Client: Which surface does my minibinder cover? Its target is a lipoyl-binding domain-containing protein from Anaerolineales.

Target: MIWLNGRTHQYERVLPRGGGAASLDVSLSATIPAVVADILVNVGDQVQDGDKLILLESMKMVIPIQAPYSGTVSAINCQKGESVQAGTPLIELDET

Starting binder: SEITRILREYLEVFREKFGDDPELYEDFKEFVEDVIKDEGMSPREVLRRMERFFIRLFEKLMEKPDPGTREKIQKLYEFYQEMPKKFYRYIRSN

Computed backbone of the complex, before any changes:
Amino acid sequence: MIWLNGRTHQYERVLPRGGGAASLDVSLSATIPAVVADILVNVGDQVQDGDKLILLESMKMVIPIQAPYSGTVSAINCQKGESVQAGTPLIELDET
Amino acid sequence: SEITRILREYLEVFREKFGDDPELYEDFKEFVEDVIKDEGMSPREVLRRMERFFIRLFEKLMEKPDPGTREKIQKLYEFYQEMPKKFYRYIRSN
């Protein structure tokens, strides 16, 4: 985790990047253990409130991760087929 | 406060949807009341506490994953997806 982000795990806890009040960097996390079934967007894509961004599969259910507001995808932190734990950040969305 | 009003509204919706499960309802009610007691809490901190609450709730439910549990998790996930939106709107407006 590395050289990609160049940071230690301690940064993820409640990383104070949110100090930039004008721009909201919000991580959308898995709330249950799941497998990433599909990633429907790319970094740089603009999305609208309610748009499906990632499909998770857990307990034979397909669980969409949806945009909670309109914004731009700033990072995707998972890959199709990956097993993720509850609390795992999956995608970051800048508010527009 | 506006945060208190939003949380009480969600508690009422939660009671309508999940009131037939007294343990589940009481768990959420306790969460809501604890958050309301801390009147200085920012909307972002409320969102973080919601996430932690629902993660623990889903963990608890997944210990017994039968067909009725699956449906309950799906309904809870749908509720959870809608719940943060009012806080995001509040943050954007303020």

Consultant: A stretch of strands and loops. Binder helix 3 lies against the target's T31 to P33 loop, while helix 4 runs from target M59 and M61, along the strand bearing I63 to Q66, to D49, P68 and Y69. All structures and binding outcomes here are computed predictions, not measurements. Each trial is compared with the template, the best design so far.

Client: Is the variant with I55N and Y77M going to bind the target worse?

Consultant: Yes, it is predicted to bind worse. In the template, binder I55 rests on target T31 and A86, while binder Y77 meets target I63 and hydrogen-bonds to the P64 backbone. The variant has no reliable pose, and neither mutation can be singled out.

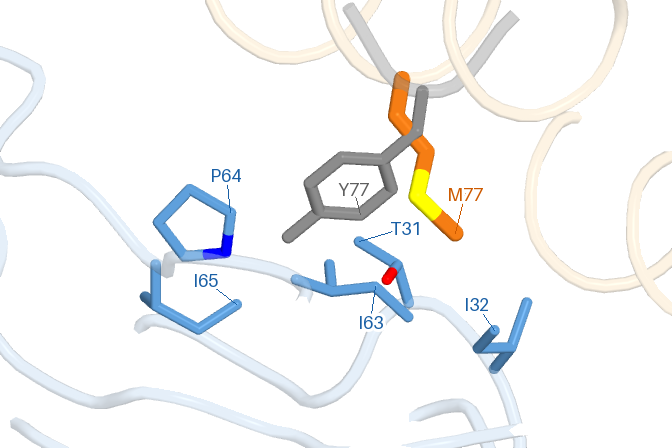
Y77M near target T31, I63 and P64, with the old side chain gray, the new one orange and target residues blue. Dashes in these pictures mark polar contacts in a single prediction; the text follows the consensus of the predictions, so the two can differ.

Client: What's the verdict on R44E with Q81K?

Consultant: Unfavourable, with far weaker predicted binding. Binder R44 only grazes target L24, whereas binder Q81 hydrogen-bonds to target Q66 and the P64 backbone. Losing that amide may matter, but both mutations alter charge, and the variant cannot be placed with confidence.

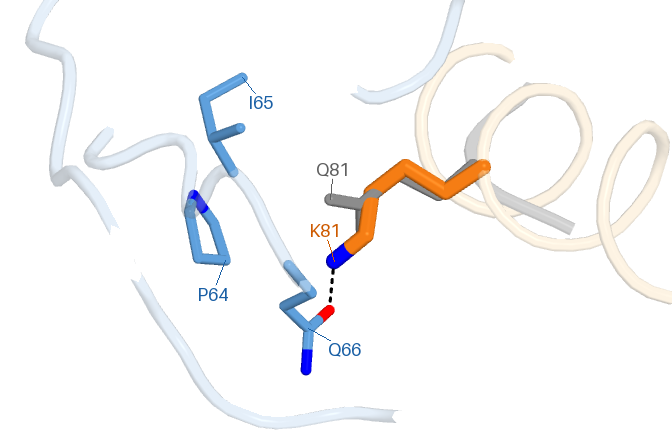
Q81K beside target P64, I65 and Q66.

Client: Classify Y80H with R92D as affinity-enhancing, affinity-reducing or neutral.

Consultant: Neutral, as modelled. Binder H80 keeps tyrosine's contact with target T31 and adds a hydrogen bond to it. Binder D92 turns a salt bridge with target E95 into a meeting of like charges. Gain and loss may cancel, and the template stays.

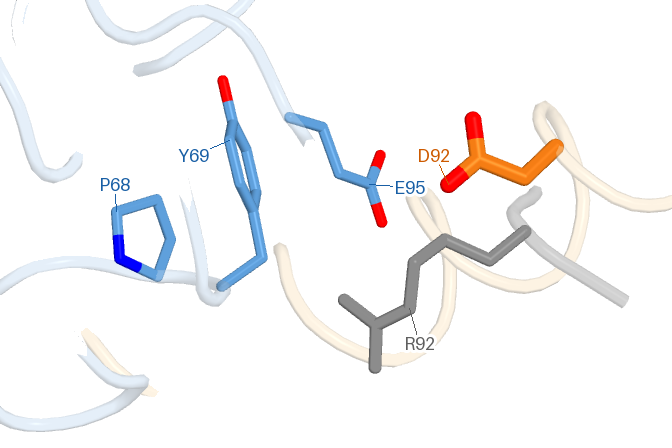
R92D near target P68, Y69 and E95.

Client: Does R44M leave the binder's affinity intact?

Consultant: Yes, predicted affinity is about the same. On helix 3, methionine settles against target L24, which arginine hardly reaches. That hydrophobic pairing is reasonable, but contacts with target P33 and Q66 are lost elsewhere. The mutation is not kept.

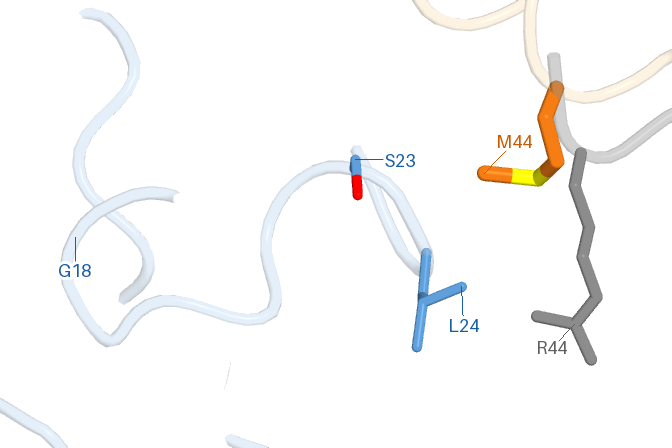
R44M near target S23 and L24.

Client: Indicate whether F58L raises, lowers or preserves binding.

Consultant: It lowers predicted binding. Binder F58, on helix 3, covers target T31 and I32. The smaller, branched leucine may fit that loop less well, though there is no dependable pose to confirm it.

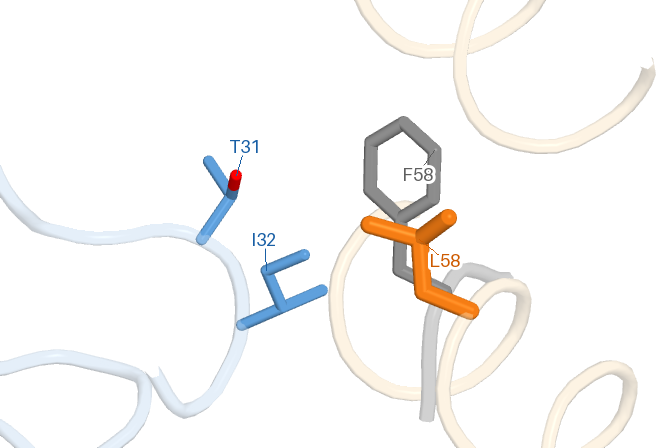
F58L beside target T31 and I32.

Client: How would binding shift if the binder took on Y77H?

Consultant: It is predicted to strengthen greatly, and this becomes the template. On helix 4, histidine retains tyrosine's contact with target I63 and hydrogen bond to the P64 backbone, and also nestles against P64. Binder Q81 switches its hydrogen bonds to the backbone of target S27 and Q66, and binder Y80 reaches target V26. The smaller ring plausibly lets the helix seat better.

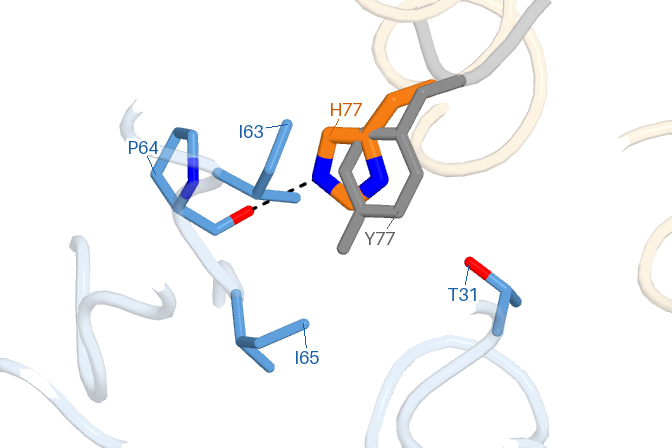
Y77H among target T31, I63 and P64.

Client: Is the variant with R70Q and K85E going to bind worse?

Consultant: Yes, far worse in the prediction, with no reliable pose. In the template, binder R70 leans on target M61, and binder K85 forms a salt bridge with target D49 while touching P68. Glutamate would probably repel D49, but R70Q may contribute too.

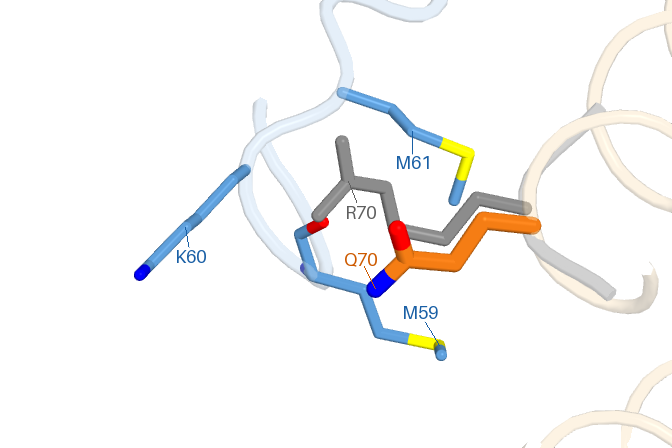
R70Q near target M59, K60 and M61, with the variant laid onto the earlier design's pose.

Client: What's the verdict on K85R alone?

Consultant: Unfavourable, with much weaker computed binding. Arginine keeps lysine's links to target D49 and P68 and adds G50. Elsewhere, binder L47 and E51 leave target V26, and binder H77 loses its snug fit against target P64. The local contacts don't explain the drop; those distant losses might.

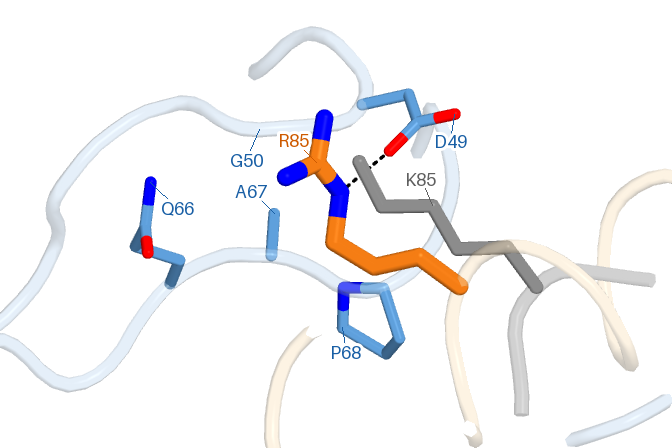
K85R beside target D49, G50 and P68.

Client: How would you classify the effect of F58M with K85R on affinity?

Consultant: Affinity-reducing, by prediction. Binder M58 holds target I32 but gives up phenylalanine's contact with T31, while binder R85 still pairs with target D49. The drop is smaller than with K85R alone, suggesting that flexible methionine helps in this setting.

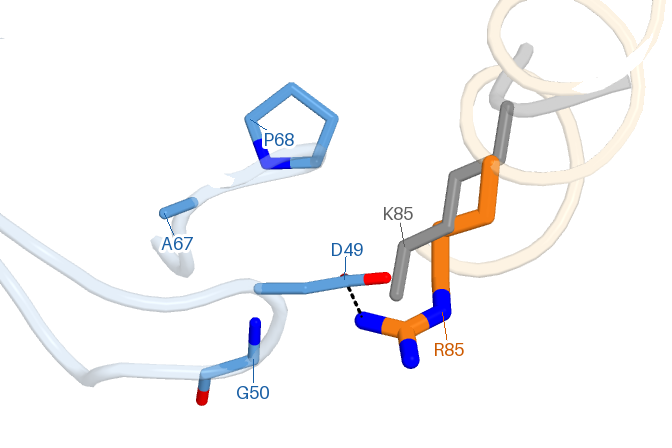
K85R near target D49, A67 and P68.

Client: Do R44M and E51L together leave affinity intact?

Consultant: No, predicted affinity drops. In this template binder R44 lies against target L24, which methionine only brushes. Binder L51 touches target V26 as glutamate does, so the added hydrophobicity finds no new partner. A salt bridge from binder R89 to target D49 also disappears.

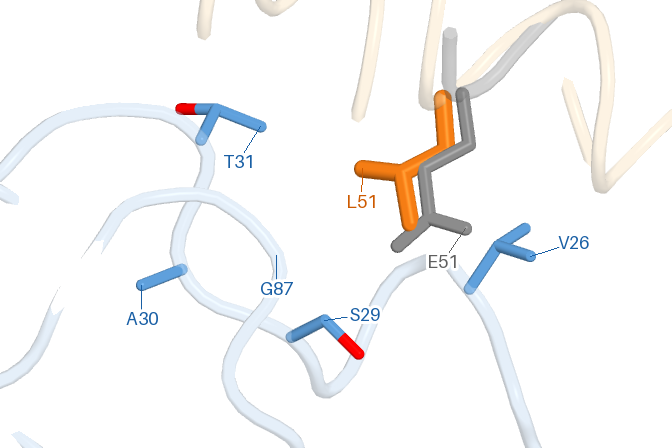
E51L near target V26, S29 and T31.

Client: Indicate whether Y80F with K85M raises, lowers or preserves binding.

Consultant: It sharply lowers modelled binding. Without the hydroxyl, binder F80 keeps target T31 but loses V26. Without the charge, binder M85 keeps target P68 but loses the D49 salt bridge. The pose shifts, and binder H77 lets go of target P64. Either polar group could matter.

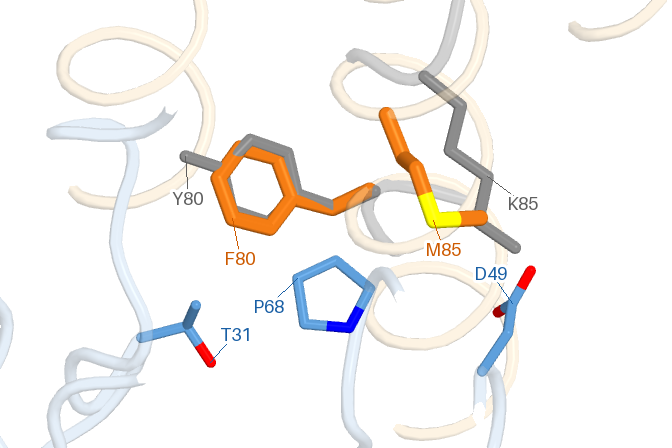
K85M and Y80F near target T31, D49 and P68, with the old binder laid onto the new pose.

Client: How would binding shift with I73L and Y80R?

Consultant: It is expected to weaken greatly. Binder L73 meets target M59 and M61, as isoleucine does. Binder R80 trades tyrosine's packing against target V26 for hydrogen bonds to T31 and the V26 and S29 backbone. However, binder Q81 loses its own bonds to the target backbone, so the new ones may displace a more useful arrangement.

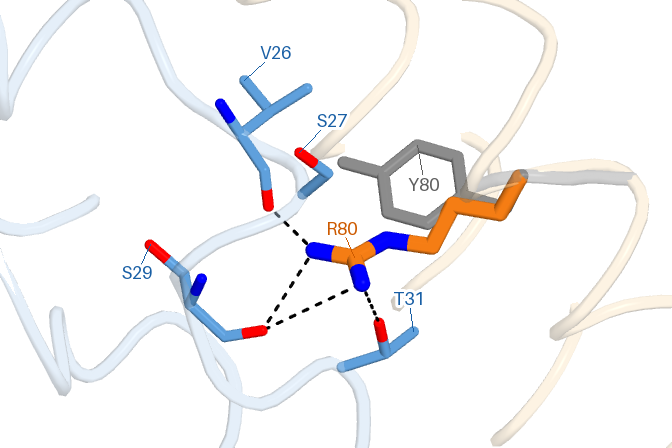
Y80R near target V26, S29 and T31, with the old binder laid onto the new pose.

Client: Is the variant with L47A and I55M going to bind worse?

Consultant: Yes, predicted binding is far worse. On helix 3, A47 loses leucine's hold on target V26, and M55 exchanges isoleucine's contact with target A86 for glancing touches on A30, T31 and G87. Looser hydrophobic packing is a likely cause, though the two effects cannot be separated.

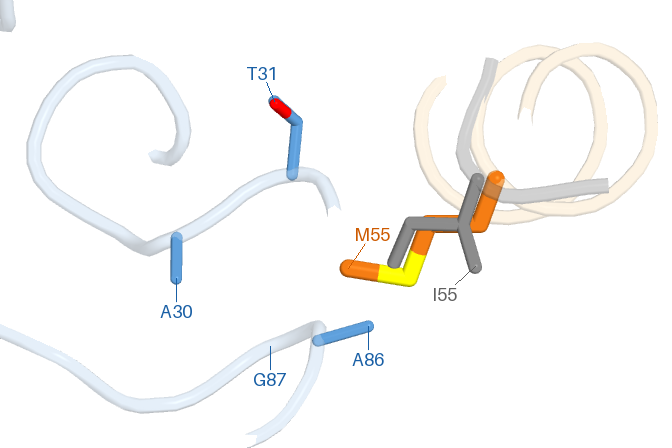
I55M among target A30, T31, A86 and G87.

Client: What's the verdict on Q81L with K85M?

Consultant: Unfavourable, with far weaker expected binding and no trustworthy pose. In the template, binder Q81 bonds to the backbone of target S27 and Q66, and binder K85 pairs with target D49. Nonpolar side chains can do neither job, which may explain the result.

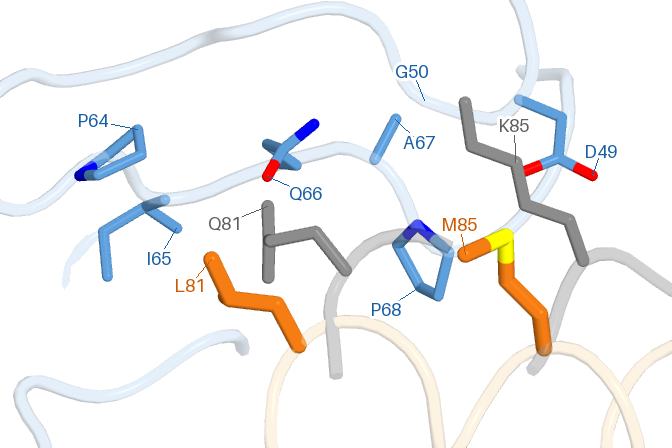
K85M and Q81L near target D49, Q66 and P68.

Client: Classify P84L with K85R as affinity-enhancing, affinity-reducing or neutral.

Consultant: Affinity-enhancing in the prediction, so both join H77 in the template. Binder P84 touches target V26, whereas leucine just skims target P68. Binder R85 retains target D49 and P68, and binder Y88 and R92 gain target V26 and Y69 respectively, although helix 3 loses some contacts. Since K85R alone fares badly, P84L makes the difference in this pair. Removing a proline may regularize helix 4 and so accommodate the arginine.

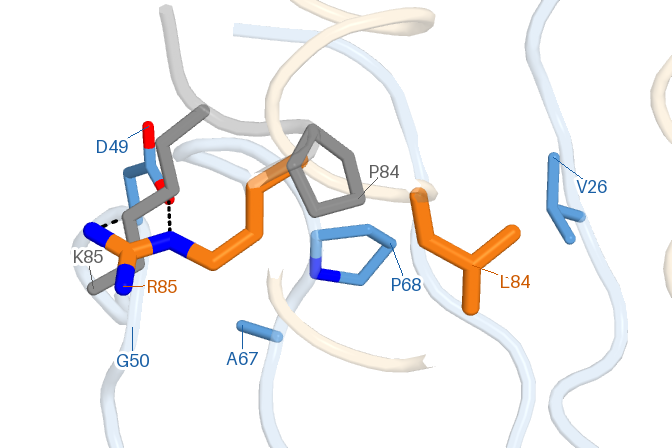
K85R and P84L near target V26, D49 and P68.

Client: Do T4R and F58M together leave affinity intact?

Consultant: No, predicted affinity actually increases, and both enter the template. Binder F58 here touches only target T31, while methionine reaches I32 instead. Binder position 4, on helix 1, has no lasting target contact before or after. That makes M58 the likelier contributor, but this trial doesn't isolate it.

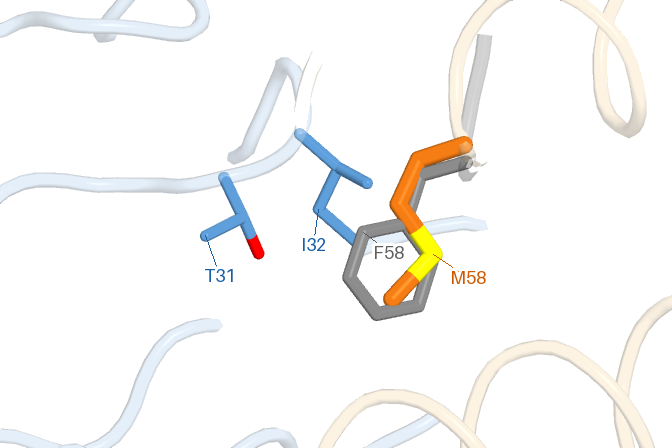
F58M beside target T31 and I32.

Client: Indicate whether M58L with R85N raises, lowers or preserves binding.

Consultant: It lowers computed binding. Binder L58 touches target T31 as well as I32. Binder N85 hydrogen-bonds to target D49 and the P68 backbone, replacing arginine's salt bridge and packing. The lost charge may be costly, but leucine at 58 also fares poorly in the starting design.

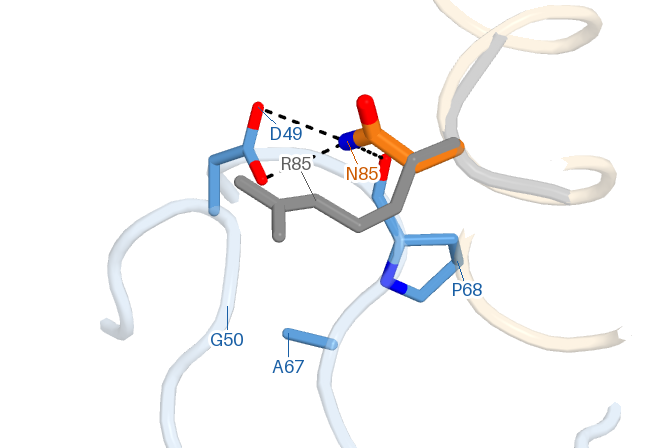
R85N beside target D49, G50 and P68.

Client: How would binding shift if the binder took on Q81R?

Consultant: It is predicted to weaken, so the template stays. Binder Q81 hydrogen-bonds to the backbone of target Q66. Arginine instead bonds to that residue's side chain and lies against it, and the pose shifts. The longer, charged side chain may not fit the spacing that suits glutamine.

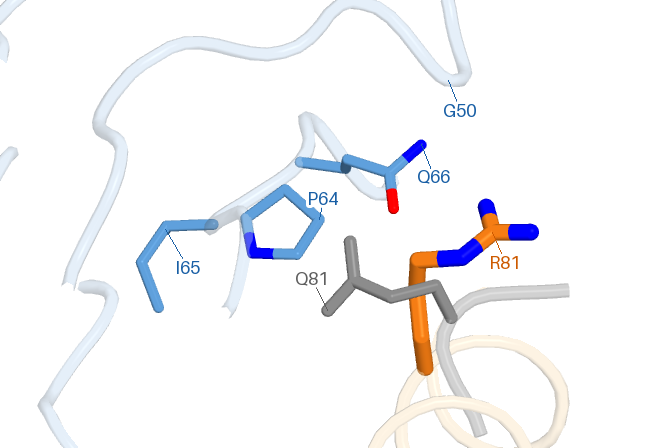
Q81R near target P64, I65 and Q66.

Client: Which design is best overall?

Consultant: The one carrying T4R, F58M, Y77H, P84L and K85R. It is predicted to bind far better than the start, with a confidently modelled interface.

Final binder: SEIRRILREYLEVFREKFGDDPELYEDFKEFVEDVIKDEGMSPREVLRRMERFFIRLMEKLMEKPDPGTREKIQKLHEFYQEMLRKFYRYIRSN

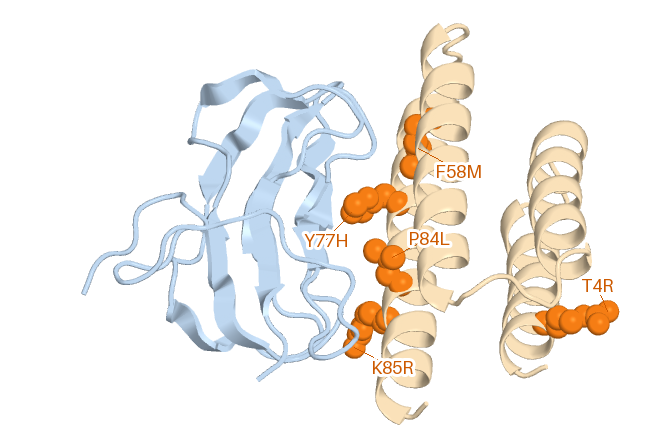
The whole final complex, with the target pale blue, the binder pale orange and side chains that differ from the start as orange spheres.

Client: So what does this target want from a binder?

Consultant: The predictions favour polar side chains on helix 4 that reach the backbone of the target's strand. Histidine at binder 77, against target I63 and P64, is the clearest single gain. Glutamine suits binder 81, bonding to the backbone of target Q66, and every variant replacing it fares worse. Positive charges at binder 85 and 89 face target D49, although arginine at 85 is favoured only alongside leucine at 84.

Around these, the modelled interface is largely hydrophobic. Binder I55, M58 and M62 cover the target's T31 to P33 loop, binder R70 and I73 lie along target M59 and M61, binder Y80 meets target T31, and binder Y88 spans target V26, P68 and Y69.

The predictions argue against leucine at binder 58 and arginine at 81. Less certainly, because those mutations come in pairs, they disfavour neutral or acidic residues at 85, alanine at 47, and asparagine or methionine at 55. They also caution against chasing a new local contact that unsettles the hold of binder H77 and Q81 on the target backbone.